The target was an isochorismatase-like domain-containing protein, possibly a single domain of a longer chain. Its binding site spanned a helix near the N-terminus, the C-terminal helix and neighboring loops.

Target sequence: MRQVLLIVDVQSTFSPPEWLVDGLRRLSANIPTIASVELHDEQVTPFERQLGWHPAAEDESLVEADQVFVKHGYGQSAEAIEYIRQLGVERVLVCGLQTETCVLAAGFALFDAGLMPTLVTDMTIGSSLDRSGKLGTDLWKHHFRQVTTSAQVLAELAGRE

The binder was an 87-residue minibinder with three helices.

Starting sequence: NARALEDLLQAIEILFDRIKGLASEPDPDKEQIQQSINDMRDVVELFKTLARAYLKDNPEDIAYYQAQMAKVASDEDEVDAIEKKIN

The predicted pose of the binder on its target:
């Protein structure tokens, strides 16, 4: 299956747990990988005005990727979506944080682009609202249906050889 | 084949690290921990099945995969202890 891994916002700003970073490094070694990084730009997305908080203005992806796309809000950039569309993949594996926020938003953007967004349920975590990511996973199943696990992805890759 | 076995070993490591990470949280999500435990056990069973088949045709690799199986068995013992603690 032609597929790409999208790692959403795995960056120091959001304090991802080490098991998630290490797991994504292992998974990305087997699949073409892109990442998004959220950086604050009040002119583009006024987090401070709306929430009294904002992400860091400087940060980087903790997991190496073939391409890294900067975003300034919840949604994936148009540039990231166009890049993925040009790859001609059958599905996009989505992981990272936070399951019910930027990850879910990536799901909607990818769905609207027809890119078969597929959540990797063991490679995501939620916000302080629901750290396990169960809330975001339930929403993902409701809206997009397509879920998998890192174990299932690696087993499918093993079957192809 | 050997690529397949290494991919399954990676999956086991991912699940093992996740189980430990989730179990060390201040308020552990028992349901998510149990799901990862169940997933890991499924991958371990598949790994053992494929390794047995592979080693019939590749006996020079027996020592390597016996060492990997011993490491997996040790990981399973830790997972069993975690499962007992959350139940």
């Amino acid at each position: 299956m032609r597929q790409v891994l999208l790692i959403v916002d795995v960056q120091s700003t959001f304090s991802p747990p080490e098991w998630l970073v290490d797991g994504l490094r292992r998974l990305s070694a087997n699949i073409p990988t892109i990442a998004s990084v959220e950086l604050h730009d009040e002119q583009v997305t006024p987090f401070e005005r709306q929430l009294g908080w904002h992400p860091a203005a400087e940060d980087e992806s903790l997991v190496e990727a073939d391409q890294v796309f900067v975003k300034h809000g919840y949604g994936q950039s148009a540039e990231a979506i166009e890049y993925i569309r040009q790859l001609g993949v059958e599905r996009v594996l989505v992981c990272g944080l936070q399951t019910e926020t930027c990850v879910l938003a990536a799901g909607f953007a990818l769905f609207d682009a027809g890119l078969m967004p597929t959540l990797v349920t063991d490679m995501t975590i939620g916000s302080s609202l629901d750290r396990s990511g169960k809330l975001g996973t339930d929403l993902w199943k409701h809206h997009f249906r397509q879920v998998t696990t890192s174990a299932q992805v690696l087993a499918e890759l093993a079957g192809r050889e | 084949n050997a690529r397949a076995l290494e991919d399954l070993l990676q999956a086991i490591e991912i699940l093992f690290d996740r189980i430990k990470g989730l179990a060390s949280e201040p308020d552990p999500d028992k349901e998510q921990i149990q799901q990862s435990i169940n997933d890991m056990r499924d991958v371990v069973e598949l790994f053992k099945t494929l390794a047995r088949a592979y080693l019939k045709d590749n006996p020079e690799d027996i020592a390597y995969y016996q060492a990997q199986m011993a490491k997996v068995a040790s990981d399973e013992d830790e997972v069993d202890a975690i499962e007992k603690k959350i139940n």

All structures here are computed, and the effects on binding are predictions that no experiment has checked. Each mutant was compared with the parent sequence, meaning the best design up to that point.

E13Q removed a negative charge from the binder's first helix, where the glutamate had rested against target R26 and formed a salt bridge with it. Predicted affinity rose sharply, and the mutant became the parent sequence. The glutamine still lay against R26, while binder I14 gained a contact with target G23 and binder R3 lost one with target E161. The neutral side chain may have let the helix settle more favorably, though the contacts don't fully explain so large a gain.

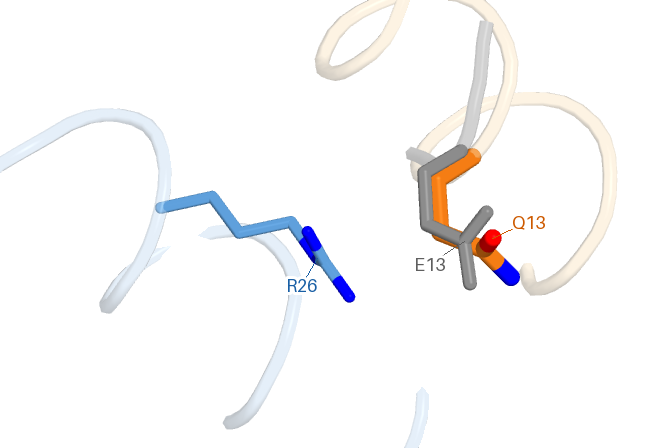
E13Q beside target R26, with the old side chain in gray, the new one in orange and the target in blue. Only one of the repeated predictions is pictured each time, with dashes for its possible hydrogen bonds; some don't hold up in repeat predictions, and the text doesn't count them.

E45Q made the same replacement in the second helix, at a glutamate with no lasting contact with the target. The modelled interaction was essentially unchanged. The glutamine found no partner either, which suggests that this charge mattered little to the interface, and E45 was retained.

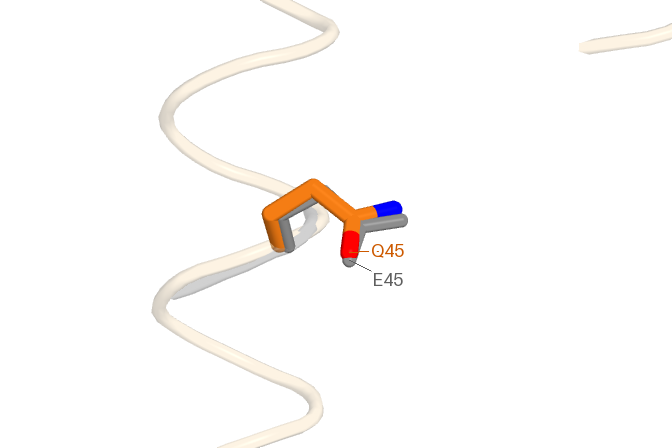
E45Q, with no target residue near enough to be drawn.

E25D shortened an acidic side chain in a binder loop, one that had formed a salt bridge with target R131. The mutant scored about level with the parent sequence and was set aside. Aspartate made no steady contact with the target, while binder Q32 gained a hydrogen bond to the backbone of target S132. The salt bridge appeared to be dispensable.

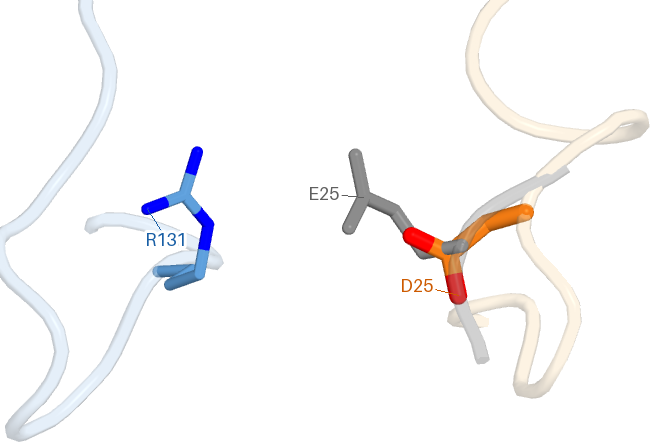
E25D shown with target R131.

G21S added a small polar side chain to the first helix, where glycine had only grazed target W19. It was a much poorer predicted binder, and the modelling could not place it reliably on the target. There may have been too little room beside the tryptophan, but no dependable contacts were available to confirm that.

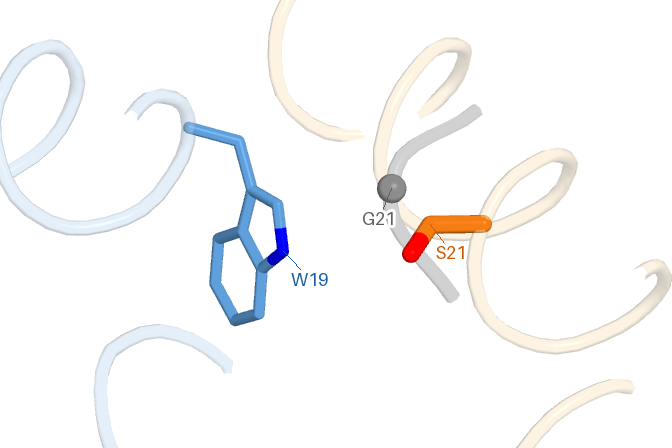
G21S next to target W19.

E25V put a branched, hydrophobic residue in place of the loop glutamate that paired with target R131. Predicted affinity fell steeply, and no trustworthy bound arrangement emerged. Since aspartate had lost the same salt bridge harmlessly, a likelier explanation is that valine's shape or lack of polarity suited this loop badly.

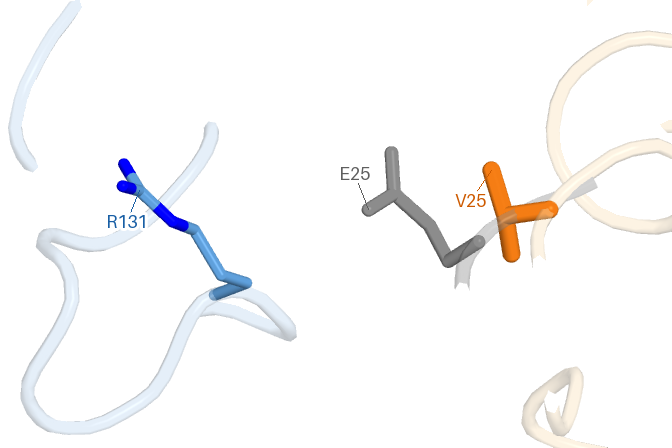
E25V shown with target R131.

L50R brought a long, positively charged side chain to the second helix, where leucine had no consistent target contact. This mutant scored above the parent sequence, and the replacement was carried forward with E13Q. The arginine just reached target A158 and G159. Elsewhere, binder Q32 gained a hydrogen bond to the backbone of target S132, while binder D29 lost its bond to S132 and its proximity to the like-charged target D130. Arginine may have suited the end of the target's last helix, since backbone carbonyls are typically exposed at such ends.

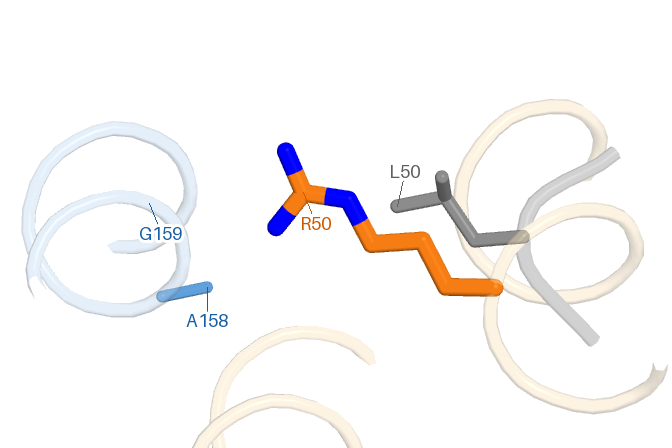
L50R near target A158 and G159.

R18M replaced a first-helix arginine that lay against target W19 and D122 and donated a hydrogen bond to the D122 backbone. The modelled interaction became much weaker. Methionine still touched both residues but could not supply the hydrogen bond, and the bond from binder Q32 to target S132 disappeared too. Filling the space was apparently not enough without arginine's charged, hydrogen-bonding tip.

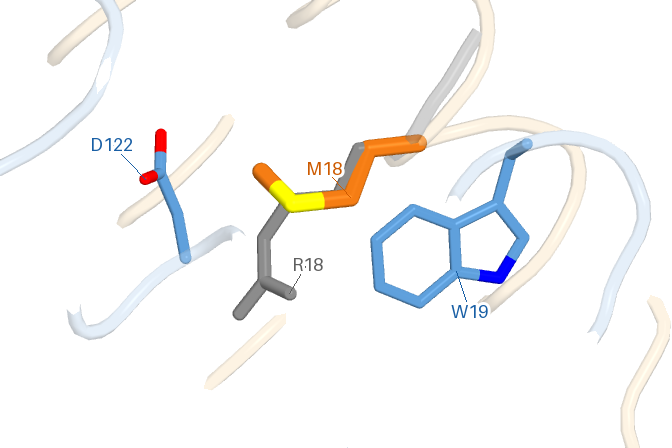
R18M with target W19 and D122.

D77E lengthened an acidic residue on the third helix that had no regular partner on the target. Predicted affinity hardly moved, so the aspartate stayed. Glutamate also remained clear of the interface, and a conservative replacement there presumably had little to act on.

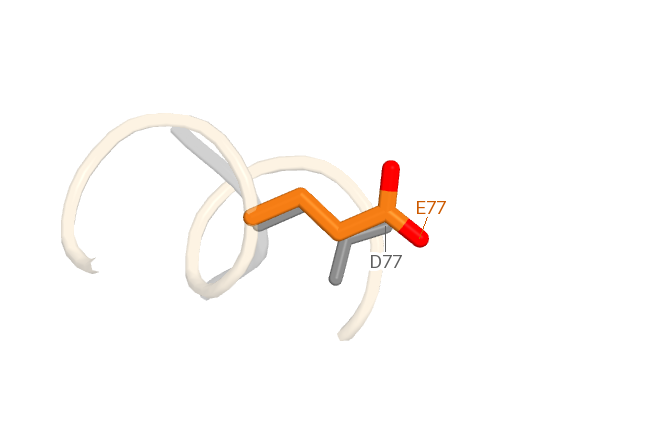
D77E, with no target residue close enough to appear.

G21D placed a carboxylate where the binder's glycine had lightly brushed target W19. The mutant scored far below the parent sequence. The aspartate did lie against W19, hydrogen-bond to it and form a salt bridge with target R131, but the binder shifted on the target. Despite further new contacts, including a salt bridge from binder D7 to target R26, binder A4 and L8 lost their packing against the target's C-terminal helix. Making room for a side chain probably cost more than the new bonds returned.

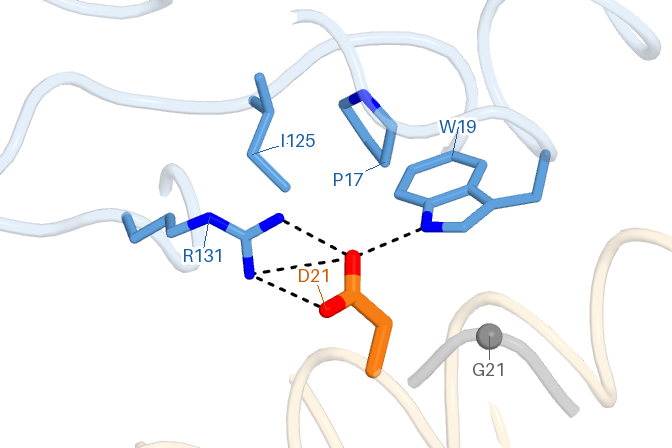
G21D among target P17, W19, I125 and R131.

Q10V replaced a first-helix glutamine that leaned on target R26 and hydrogen-bonded to it. The modelled interaction stayed about as strong, and the glutamine was kept. Valine touched both R26 and target L154, so added hydrophobic contact may have offset the missing hydrogen bond.

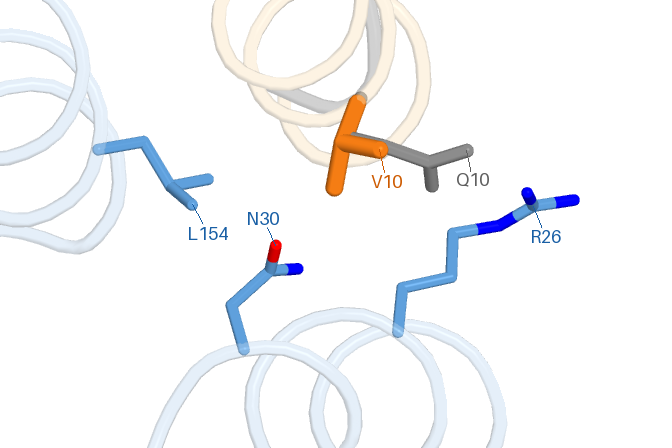
Q10V with target R26, N30 and L154.

R18F substituted an aromatic ring for the arginine that contacted target W19 and bonded to the backbone of target D122. Predicted affinity dropped a long way, and the binder's position on the target became uncertain. Like methionine, phenylalanine has neither a charge nor a side-chain hydrogen-bond donor, which supports the idea that this position needed arginine's polar end.

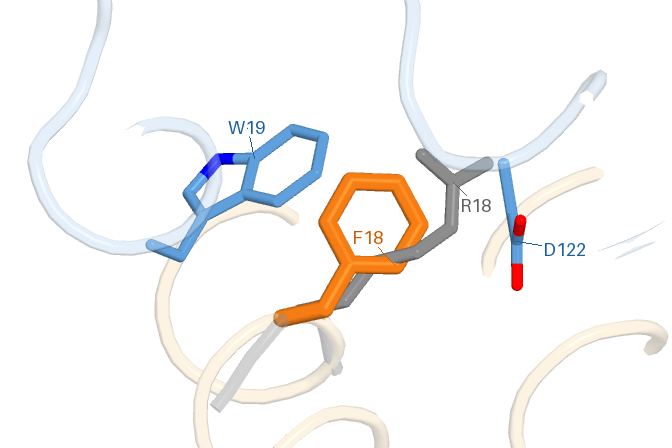
R18F overlaid on the pose of the parent sequence, with target W19 and D122.

L8Y enlarged a first-helix leucine that sat against target A155 and A158. The result was neither a better nor a poorer predicted binder, and it was not adopted. Tyrosine kept only the A155 contact, while binder L22 picked up one with target W19. The position seemed open enough to accept a ring without benefiting from it.

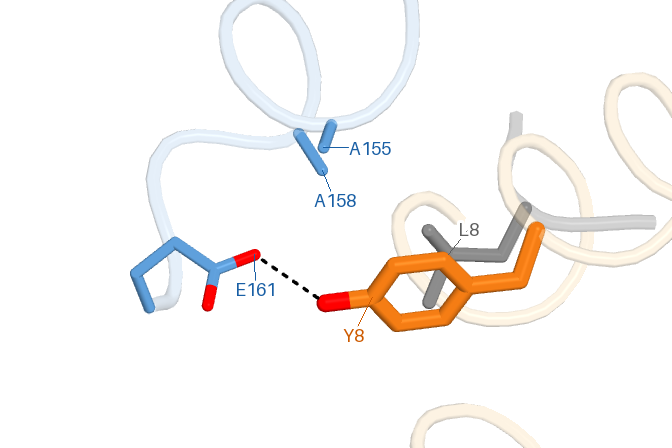
L8Y alongside target A155, A158 and E161.

L8K exchanged the same leucine, with its contacts to target A155 and A158, for a flexible, charged residue. It scored roughly even with the parent sequence, which again stood. Lysine had no stable target contact, and binder A4 and A11 lost packing nearby, but binder E25 and D29 regained their interactions with target R131 and S132, respectively. Those changes may have balanced out, or the leucine may simply have contributed little.

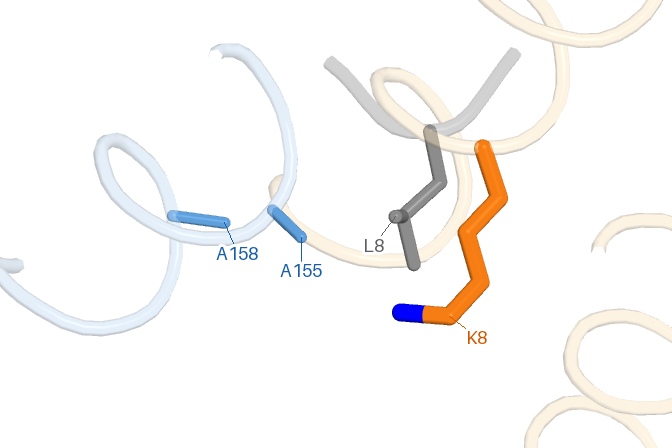
L8K alongside target A155 and A158.

D29R reversed the charge of a binder loop residue that only skimmed target S132. The modelled interaction weakened greatly. Yet the arginine formed a salt bridge with target D130, and it both touched and hydrogen-bonded to S132. These favorable-looking contacts don't explain the loss.

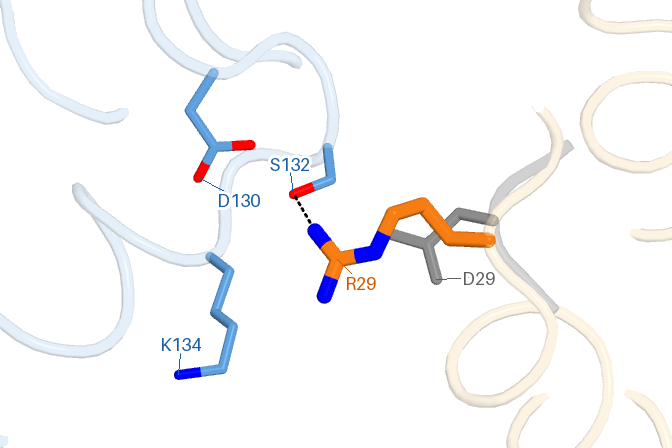
D29R with target D130, S132 and K134.

D7I put a hydrophobic side chain on the first helix, where aspartate had made only glancing contact with target N30, L154, L157 and A158. Predicted affinity rose by a wide margin, and D7I joined E13Q and L50R in the parent sequence. Isoleucine nestled against target L154, L157, A158 and E161, although binder L8 lost touch with target A155 and binder I14 with target S150. The gain likely came from covering a largely nonpolar patch, a poor setting for a carboxylate that prefers water.

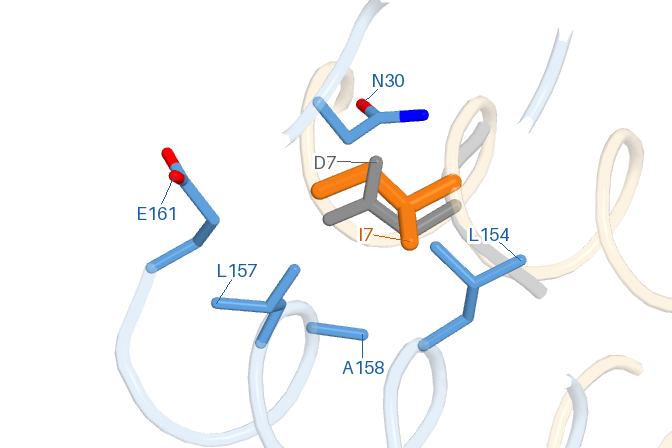
D7I among target N30, L154, L157, A158 and E161.

G21L introduced a bulky hydrophobic residue at the glycine on the edge of target W19. It was a far poorer predicted binder. Leucine pressed against W19 and binder L15 reached target A151, but binder I7 lost target L157 and E161, and binder I14 lost target G23. With polar, charged and hydrophobic replacements all faring badly, the likely problem was a lack of room for any of them.

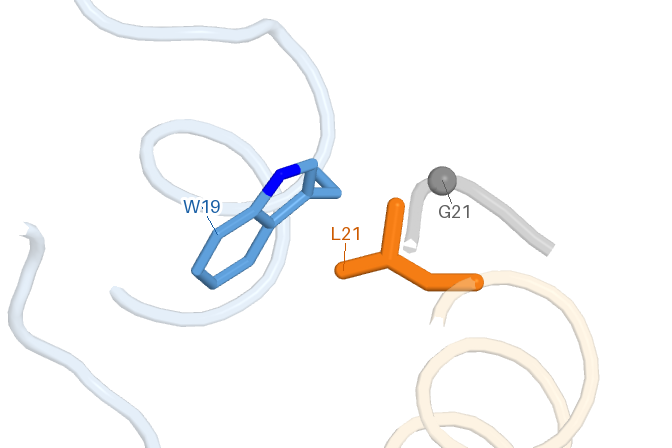
G21L next to target W19.

Q10W set a large aromatic side chain where glutamine had hydrogen-bonded to target R26. The mutant scored below the parent sequence. Tryptophan lay against target R26 and A29 without that bond. Valine had given up the bond at no evident cost, so the ring's bulk was the more plausible cause.

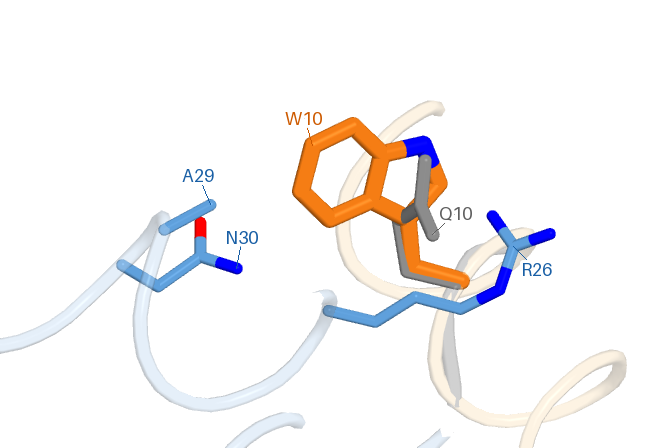
Q10W with target R26, A29 and N30.

Q10D placed a negative charge at the same glutamine, the hydrogen-bond partner of target R26. Predicted affinity held steady, and the replacement was not kept. Aspartate formed a salt bridge with R26 and a hydrogen bond with target N30, while binder I14 gained contact with target L27. The cost of drawing a charge out of water may have cancelled the benefit of pairing it.

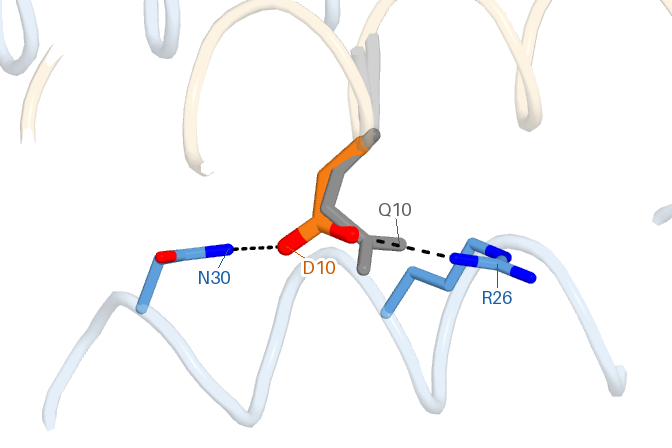
Q10D with target R26 and N30.

The best design overall was E13Q/L50R/D7I, a far better predicted binder than the starting sequence, with a confidently modelled interface.

Final sequence: NARALEILLQAIQILFDRIKGLASEPDPDKEQIQQSINDMRDVVELFKTRARAYLKDNPEDIAYYQAQMAKVASDEDEVDAIEKKIN

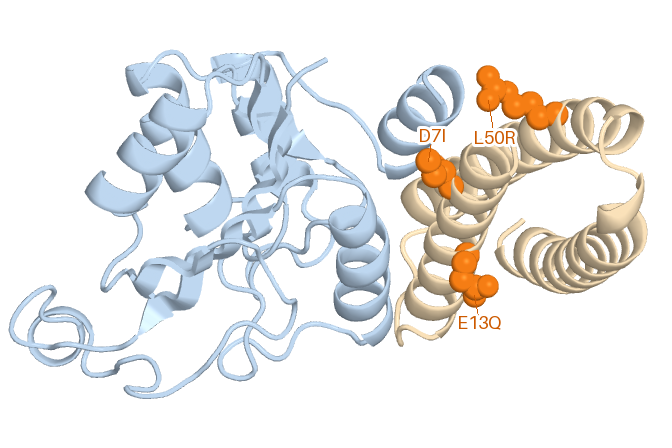
The final complex, with the target in pale blue, the binder in pale orange and the side chains of E13Q/L50R/D7I as orange spheres.

Against this target, the predictions favored an interface carried mainly by the binder's first helix. They preferred hydrophobic isoleucine at binder position 7, facing target L154, L157 and A158, and neutral glutamine over glutamate at position 13, beside target R26. They also favored arginine at 18, bonded to the backbone of target D122, and glycine at 21, next to target W19. Binder I14 lay against target G23, R26 and M123, though it was never varied. On the second helix, arginine was preferred at position 50, where in the final model it hydrogen-bonded to the backbone of target A158.

Binder positions 8 and 10 were more forgiving, as were the conservative replacements at 45 and 77. The predictions argued against adding a side chain at 21, hydrophobic substitutes at 18, valine at 25, arginine at 29 and tryptophan at 10. They also gave little reason to chase salt bridges: none of the new side chains that formed one raised predicted affinity.